Side-chain replacements in a nanobody against a cold-shock protein

The target was a cold-shock protein from Alphaproteobacteria, possibly a single domain of it.

Target sequence: MSSKGAVKWFNSQKGYGFIQPDDGGKDVFVHISAVERAGLSGLADGQKIAYELVTERGKTSAANLELL

Starting nanobody, numbered sequentially along the chain: QVQLVETGGGLVQTGGSLRLSCKASGRALSIVATGWFRQAPGKERDFVAKINWFDGSITYADSVKGRFTISRDNASNMVYLLMNNLKPEDTAVYYCAASLGYSDDLYLEEYYDYWGQGTQVTVSS

In silico complex, binder last:
């Protein structure tokens, strides 16, 4: 089940950013590795995006990104 | 590919102050949070303080609140731990650590990806 939101901000030099969920939940961390895996070089503020929440080593992030 | 180096440790009398520094190099811009931990002889490594780089939010262990201050300098990739009103129980090796990912539980050492080698702080009575 994928989630939807809008990119709050993404900083390519830092290599991470946050997504604002459509359902109003907590902002979701997104790492540049997930962006690169989706074939993207970065994310623009406000970009509508679908994602999945994944948890690795106790850290949750957005993965399987698809621009909408 | 982050390297962390602590400096500023030493011997100080009870009631004294020290400022520890943590210099990050390599991919330091990728750091999401920097934390300080300490390990007294024969004890497990305990959380002291952390700062999130993205919003500047800070968390302290209860045992150091009001006495220790964590701060950062974005331009130099430095994180500082100012330790005031030191007590003998503050004697430990102090480590800085960095996480490249986010968790609400960044007071737990297993969530940190990179560690310095530590700096000794000894508080004499």
């Amino acid at each position: 089940m994928s989630s939807k939101g809008a990119v709050k901000w993404f900083n390519s030099q830092k290599g991470y950013g946050f997504i604002q969920p459509d359902d109003g939940g907590k902002d979701v961390f997104v790492h540049i590795s997930a962006v690169e895996r989706a074939g993207l070089s970065g994310l623009a503020d406000g970009q509508k995006i679908a994602y999945e929440l994944v948890t690795e080593r106790g850290k949750t992030s957005a993965a399987n990104l698809e621009l909408l | 590919q982050v390297q962390l180096v602590e400096t500023g440790g030493g011997l100080v009398q009870t009631g004294g102050s020290l400022r520890l520094s943590c210099k990050a190099s390599g991919r330091a811009l990728s750091i999401v949070a920097t934390g300080w931990f300490r390990q007294a002889p024969g004890k497990e490594r305990d959380f002291v303080a952390k700062i999130n780089w993205f919003d500047g939010s800070i968390t302290y262990a209860d045992s150091v609140k009001g006495r220790f201050t964590i701060s950062r300098d974005n331009a130099s990739n430095m994180v500082y731990l100012l330790m005031n009103n030191l007590k003998p129980e503050d004697t430990a090796v102090y480590y800085c650590a960095a996480s490249l990912g986010y968790s609400d539980d960044l007071y737990l050492e297993e969530y940190y990806d990179y560690w310095g080698q530590g700096t000794q702080v000894t508080v004499s009575s």

All structures and binding outcomes here were computed, not measured.

Trial 1. F54V gave a far poorer predicted binder than the starting design. In the nanobody's CDR2, F54 had rested against W9, Y16 and F18, a cluster of aromatic side chains on the target's strands. With valine there, the complex could not be modelled reliably. Valine is still hydrophobic, but it is short and branched, so it probably could not cover a surface that suited a broad, flat ring. The starting sequence remained the working design.

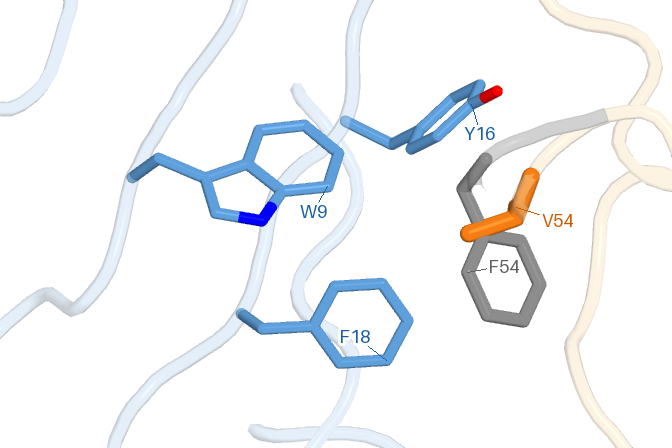
F54V beside target W9, Y16 and F18, with the old side chain in gray, the new one in orange and target residues in blue. Here and below, any dashes link polar atoms that lie close in one sampled model; the discussion ignores those that don't recur across predictions.

Trial 2. S30M+I31Q+S99D ranked far lower and was dropped. In CDR1, S30 had hydrogen-bonded to the backbone of target K14 and I31 had grazed target Y16, while S99 in CDR3 had hydrogen-bonded to target K59. The variant had no dependable placement on the target. Methionine lacks serine's hydroxyl, and aspartate brings a charge that can be costly to bury even near a lysine, but the damage could not be assigned to any one replacement.

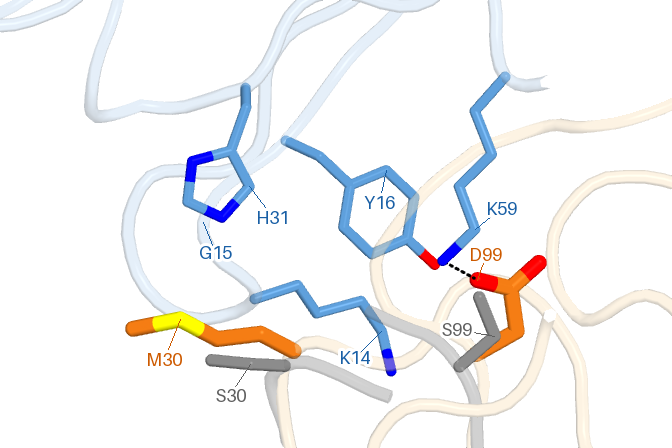
S30M and S99D with target K14, G15, Y16, H31 and K59.

Trial 3. With G101M, predicted binding was weaker, so the glycine stayed. This CDR3 residue had made only light contact with target F29 and K59, and the methionine variant's position on the target was uncertain. Glycine lets a loop turn tightly and approach a surface closely, and a long side chain may have interfered with either.

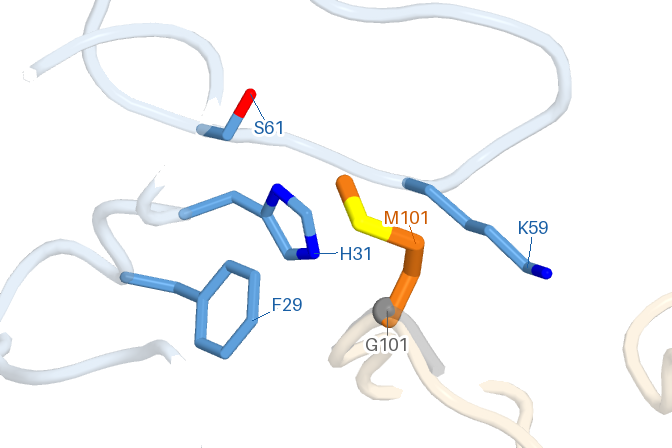
G101M with target F29, H31, K59 and S61.

Trial 4. The predicted effect of W53H was positive, and this variant became the working design. The CDR2 residue brushed target Y16 both before and after, so the contacts did not explain the gain. Possibly a smaller, more polar ring was easier to accommodate at the edge of the interface, where tryptophan's bulk had found little use.

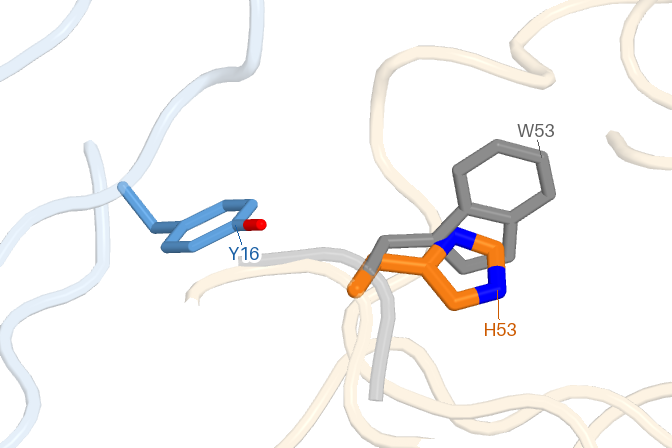
W53H next to target Y16.

Trial 5. R27T+I31M+H53I made predicted binding much weaker than in the working design and was discarded. R27 in CDR1 had no persistent contact with the target, and I31 and H53 had only skimmed target Y16, yet no trustworthy complex emerged once they were replaced. These faint contacts offered little explanation. The replacements may have altered the shapes of CDR1 and CDR2, though their separate effects were unknown.

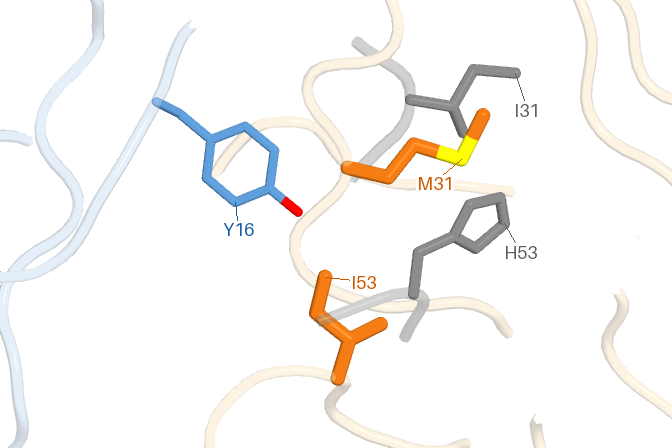
I31M and H53I around target Y16.

Trial 6. F54K ranked far below the working design, so the phenylalanine was kept. Its ring had been lying against target W9 and F18, whereas the lysine variant could not be placed with confidence. Lysine has the reach that valine lacks and can sometimes pair with aromatic rings, but it is narrow, flexible and charged. Together, the two results suggested that this patch needed a broad nonpolar face.

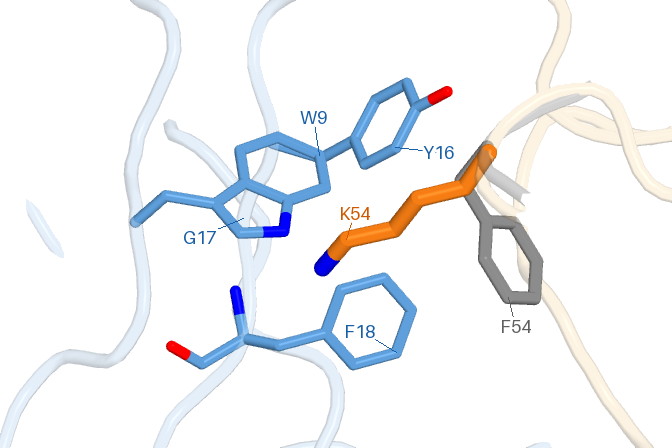
F54K, laid onto the earlier design's pose, with target W9, Y16, G17 and F18.

Trial 7. L100K was a poorer predicted binder and was not carried forward. The CDR3 leucine had lightly touched target F29, and the lysine did the same while also grazing target H31. Elsewhere, the hydrogen bond from binder S30 to the backbone of target K14 disappeared. The lysine found no acidic partner, and adding positive charge against a site already rich in lysine and arginine may have been unfavorable.

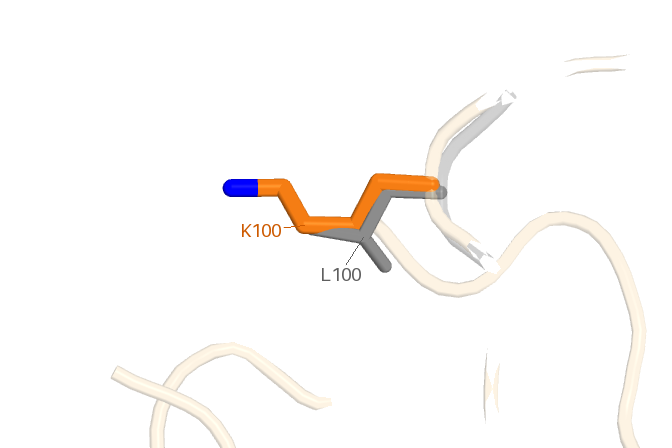
L100K, with no target residue close enough to be drawn.

Trial 8. D104E left predicted binding about the same, and the working design kept its aspartate. Either acid at this CDR3 position formed a salt bridge with K26 in a target loop. Binder F54 also picked up contact with target Y16, without evident benefit. A flexible lysine can presumably adjust to an acid that is one carbon longer.

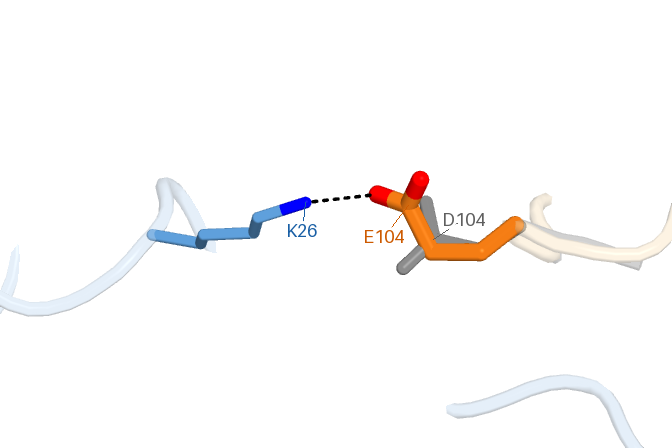
D104E and target K26.

Trial 9. For G101T, the predicted effect was strongly negative, so the glycine again stayed. Where glycine had only skimmed the target, threonine pressed against target F29 and K59 and hydrogen-bonded to K59. Binder Y111 also gained contact with that lysine, and binder D113 gained a salt bridge with target R57. However, the backbone-to-backbone hydrogen bond between binder Y102 and target T60 was lost. As with methionine, a side chain here may have pushed CDR3 out of its preferred shape, at a cost that the added contacts did not repay.

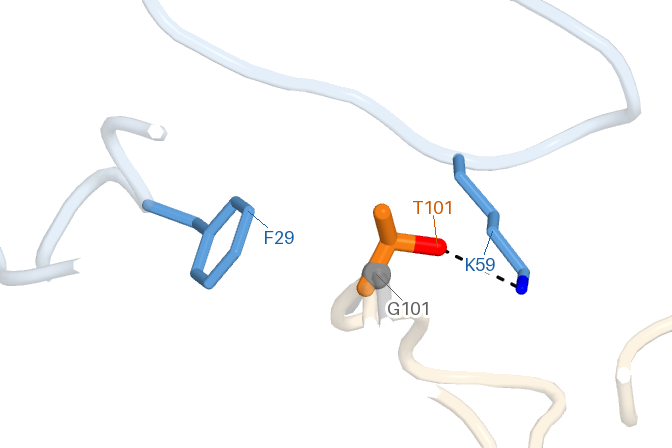
G101T with target F29 and K59.

Trial 10. Y102L produced a much poorer predicted binder and was set aside. This CDR3 tyrosine had sat against target F29 while its backbone bonded to that of target T60. The leucine variant gave no reliable binding arrangement. Leucine has the same backbone groups, so the likelier cause was the loss of the ring, which may have held this stretch of loop against the target's aromatic surface.

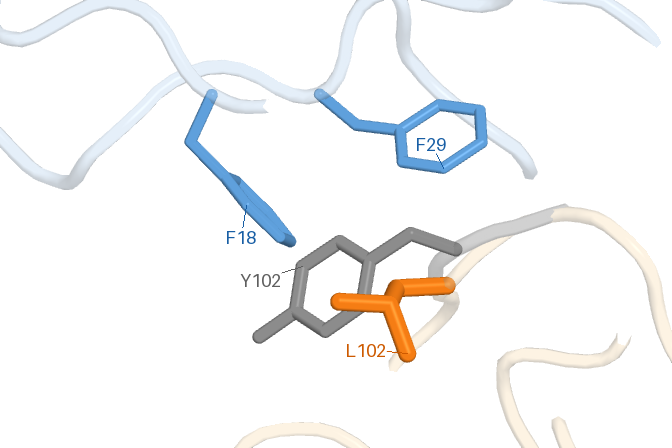
Y102L near target F18 and F29.

Trial 11. E109D ranked about level with the working design and was not adopted. Neither acid at this CDR3 position made lasting contact with the target. That fit a side chain outside the interface, where shortening it while keeping its charge would be expected to matter little.

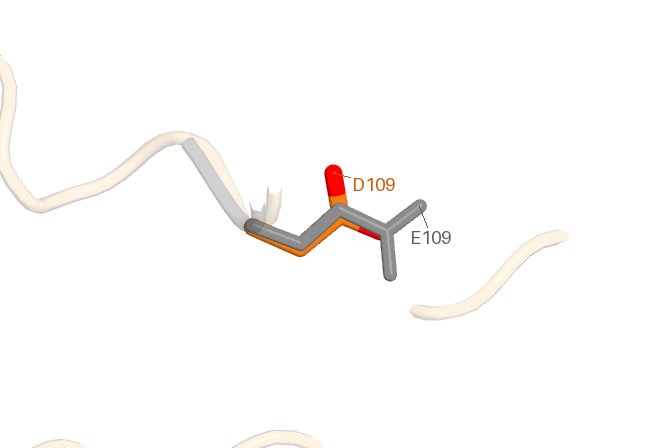
E109D, with no target residue near enough to appear.

Trial 12. Predicted binding was stronger with S30T+N52L+S99T, which became the new working design. In CDR1, T30 gave up the serine's hydrogen bond to the backbone of target K14 and merely brushed target K14 and Y16. Position 52 in CDR2 stayed clear of the target, and T99 in CDR3 preserved the hydrogen bond to target K59. Elsewhere, binder F54 gained contact with target Y16, binder Y102 with target F18, and binder D113 formed a salt bridge with target R57, while the Y102 backbone bond to target T60 was lost. Fuller coverage of the aromatic patch may have helped, but no single replacement could be credited. Evidently, neither lost hydrogen bond was indispensable.

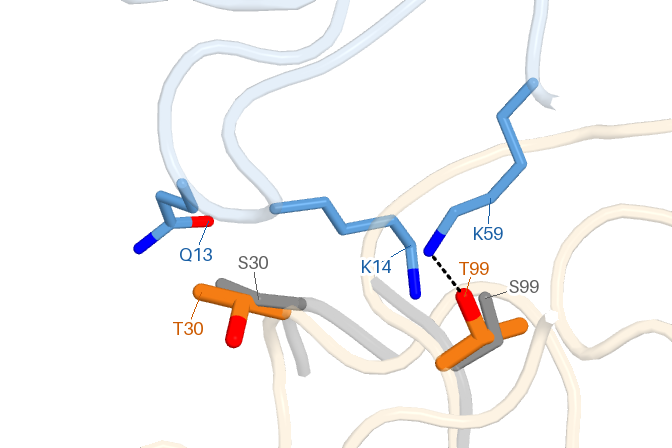
S30T and S99T with target Q13, K14 and K59.

Trial 13. D113N ranked lower, and the aspartate was retained. From its place in CDR3, D113 had formed salt bridges with target R57 and K59, whereas asparagine managed only a hydrogen bond to K59. The two side chains are nearly the same size and shape, which pointed to the negative charge as the useful feature opposite these basic residues.

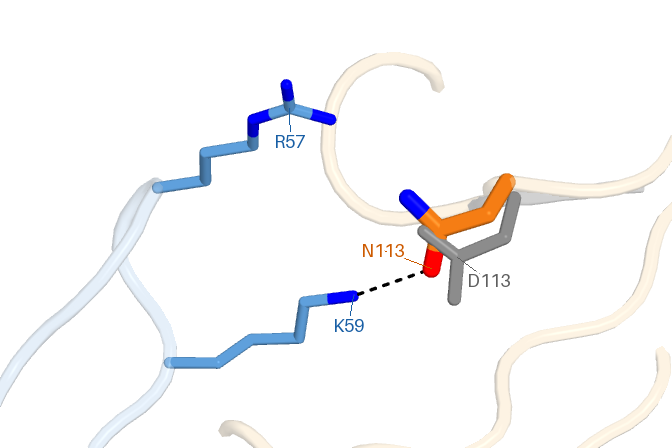
D113N facing target R57 and K59.

Trial 14. L29Y+I31V+Y102H had a large negative predicted effect and was discarded. In CDR1, L29 had been in slight contact with target Q13 and K14, and I31 with target Y16. Y102 had the more substantial role, lying against target F18 and F29. The variant's placement was too uncertain to interpret. Histidine's smaller, more polar ring was a plausible culprit given the Y102L result, but the CDR1 replacements could also have contributed.

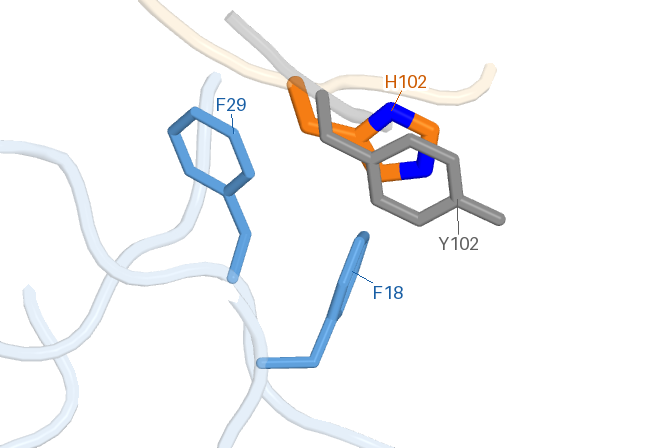
Y102H beside target F18 and F29.

Trial 15. Y111L was a better predicted binder and took over as the working design. The CDR3 tyrosine had leaned on target R57 and G58, with a backbone hydrogen bond to target K59. Leucine kept the G58 contact and the hydrogen bond but no longer rested on R57. No new contact accounted for the improvement, although a more compact side chain may have fitted this target loop more easily.

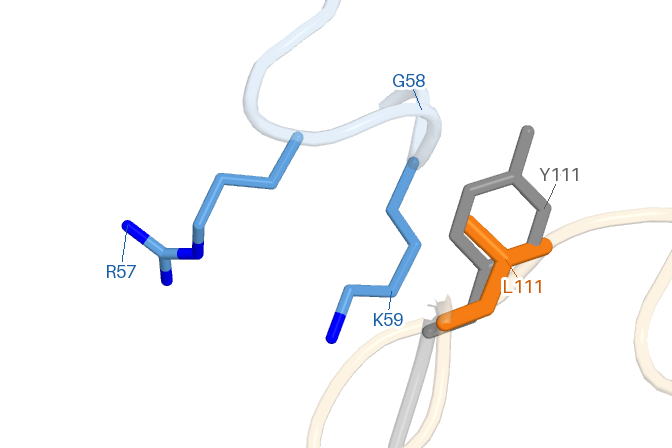
Y111L with target R57, G58 and K59.

Trial 16. L29Q+D104E+Y107T made no appreciable difference to predicted binding, so the working design stood. Like the leucine before it, Q29 in CDR1 only grazed target Q13 and K14. E104 kept the salt bridge with target K26 and also lay against that side chain, while position 107 in CDR3 remained out of steady contact. Binder E110 gained a backbone hydrogen bond to target R57. These positions appeared tolerant, though opposing effects could have cancelled.

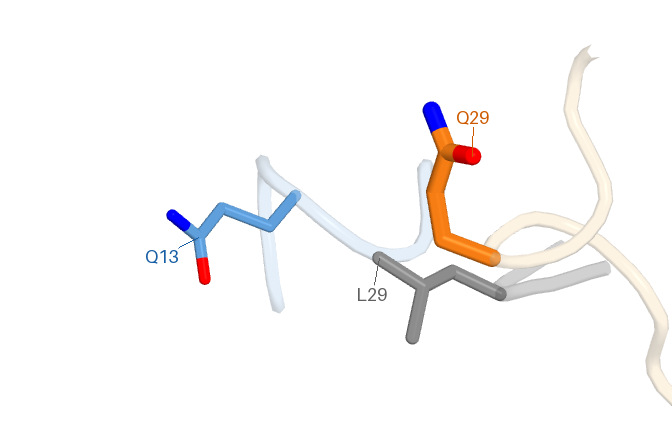
L29Q near target Q13.

The best design overall came from trial 15 and carried S30T+N52L+W53H+S99T+Y111L. It ranked far higher than the starting nanobody, and its interface was predicted with confidence.

Final sequence: QVQLVETGGGLVQTGGSLRLSCKASGRALTIVATGWFRQAPGKERDFVAKILHFDGSITYADSVKGRFTISRDNASNMVYLLMNNLKPEDTAVYYCAATLGYSDDLYLEELYDYWGQGTQVTVSS

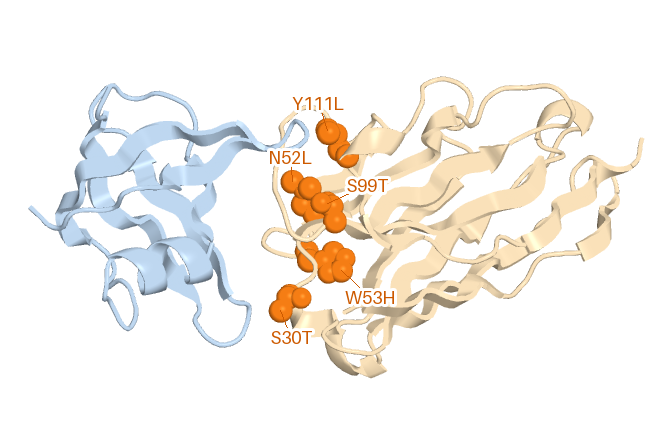
The whole final complex, with the target in pale blue, the binder in pale orange and side chains that differ from the start as orange spheres.

On this target, the predictions favored aromatic rings against the exposed aromatic patch. In the final model, binder F54 covered target W9, Y16 and F18, and binder Y102 lay on target F29 with its backbone bonded to target T60. Binder V32 also met target Y16 and F29, although it was never varied.

Around the target's basic residues, the predictions favored acids and hydrogen-bonding groups. Binder D113 paired with target K59 and did better than its neutral counterpart, while either aspartate or glutamate served at binder position 104 opposite target K26. Target K59 also received hydrogen bonds from binder T99 and the L111 backbone, and contact from binder S103. Toward the edges, smaller side chains were preferred, with histidine over tryptophan at binder position 53 and leucine over tyrosine at 111.

The predictions argued against replacing the rings at binder positions 54 and 102 with nonaromatic side chains, giving G101 a side chain, putting lysine at 100 or neutralizing D113. Extra contacts alone were a poor guide to predicted binding, especially in the stretch of CDR3 that lay closest to the target's aromatic surface.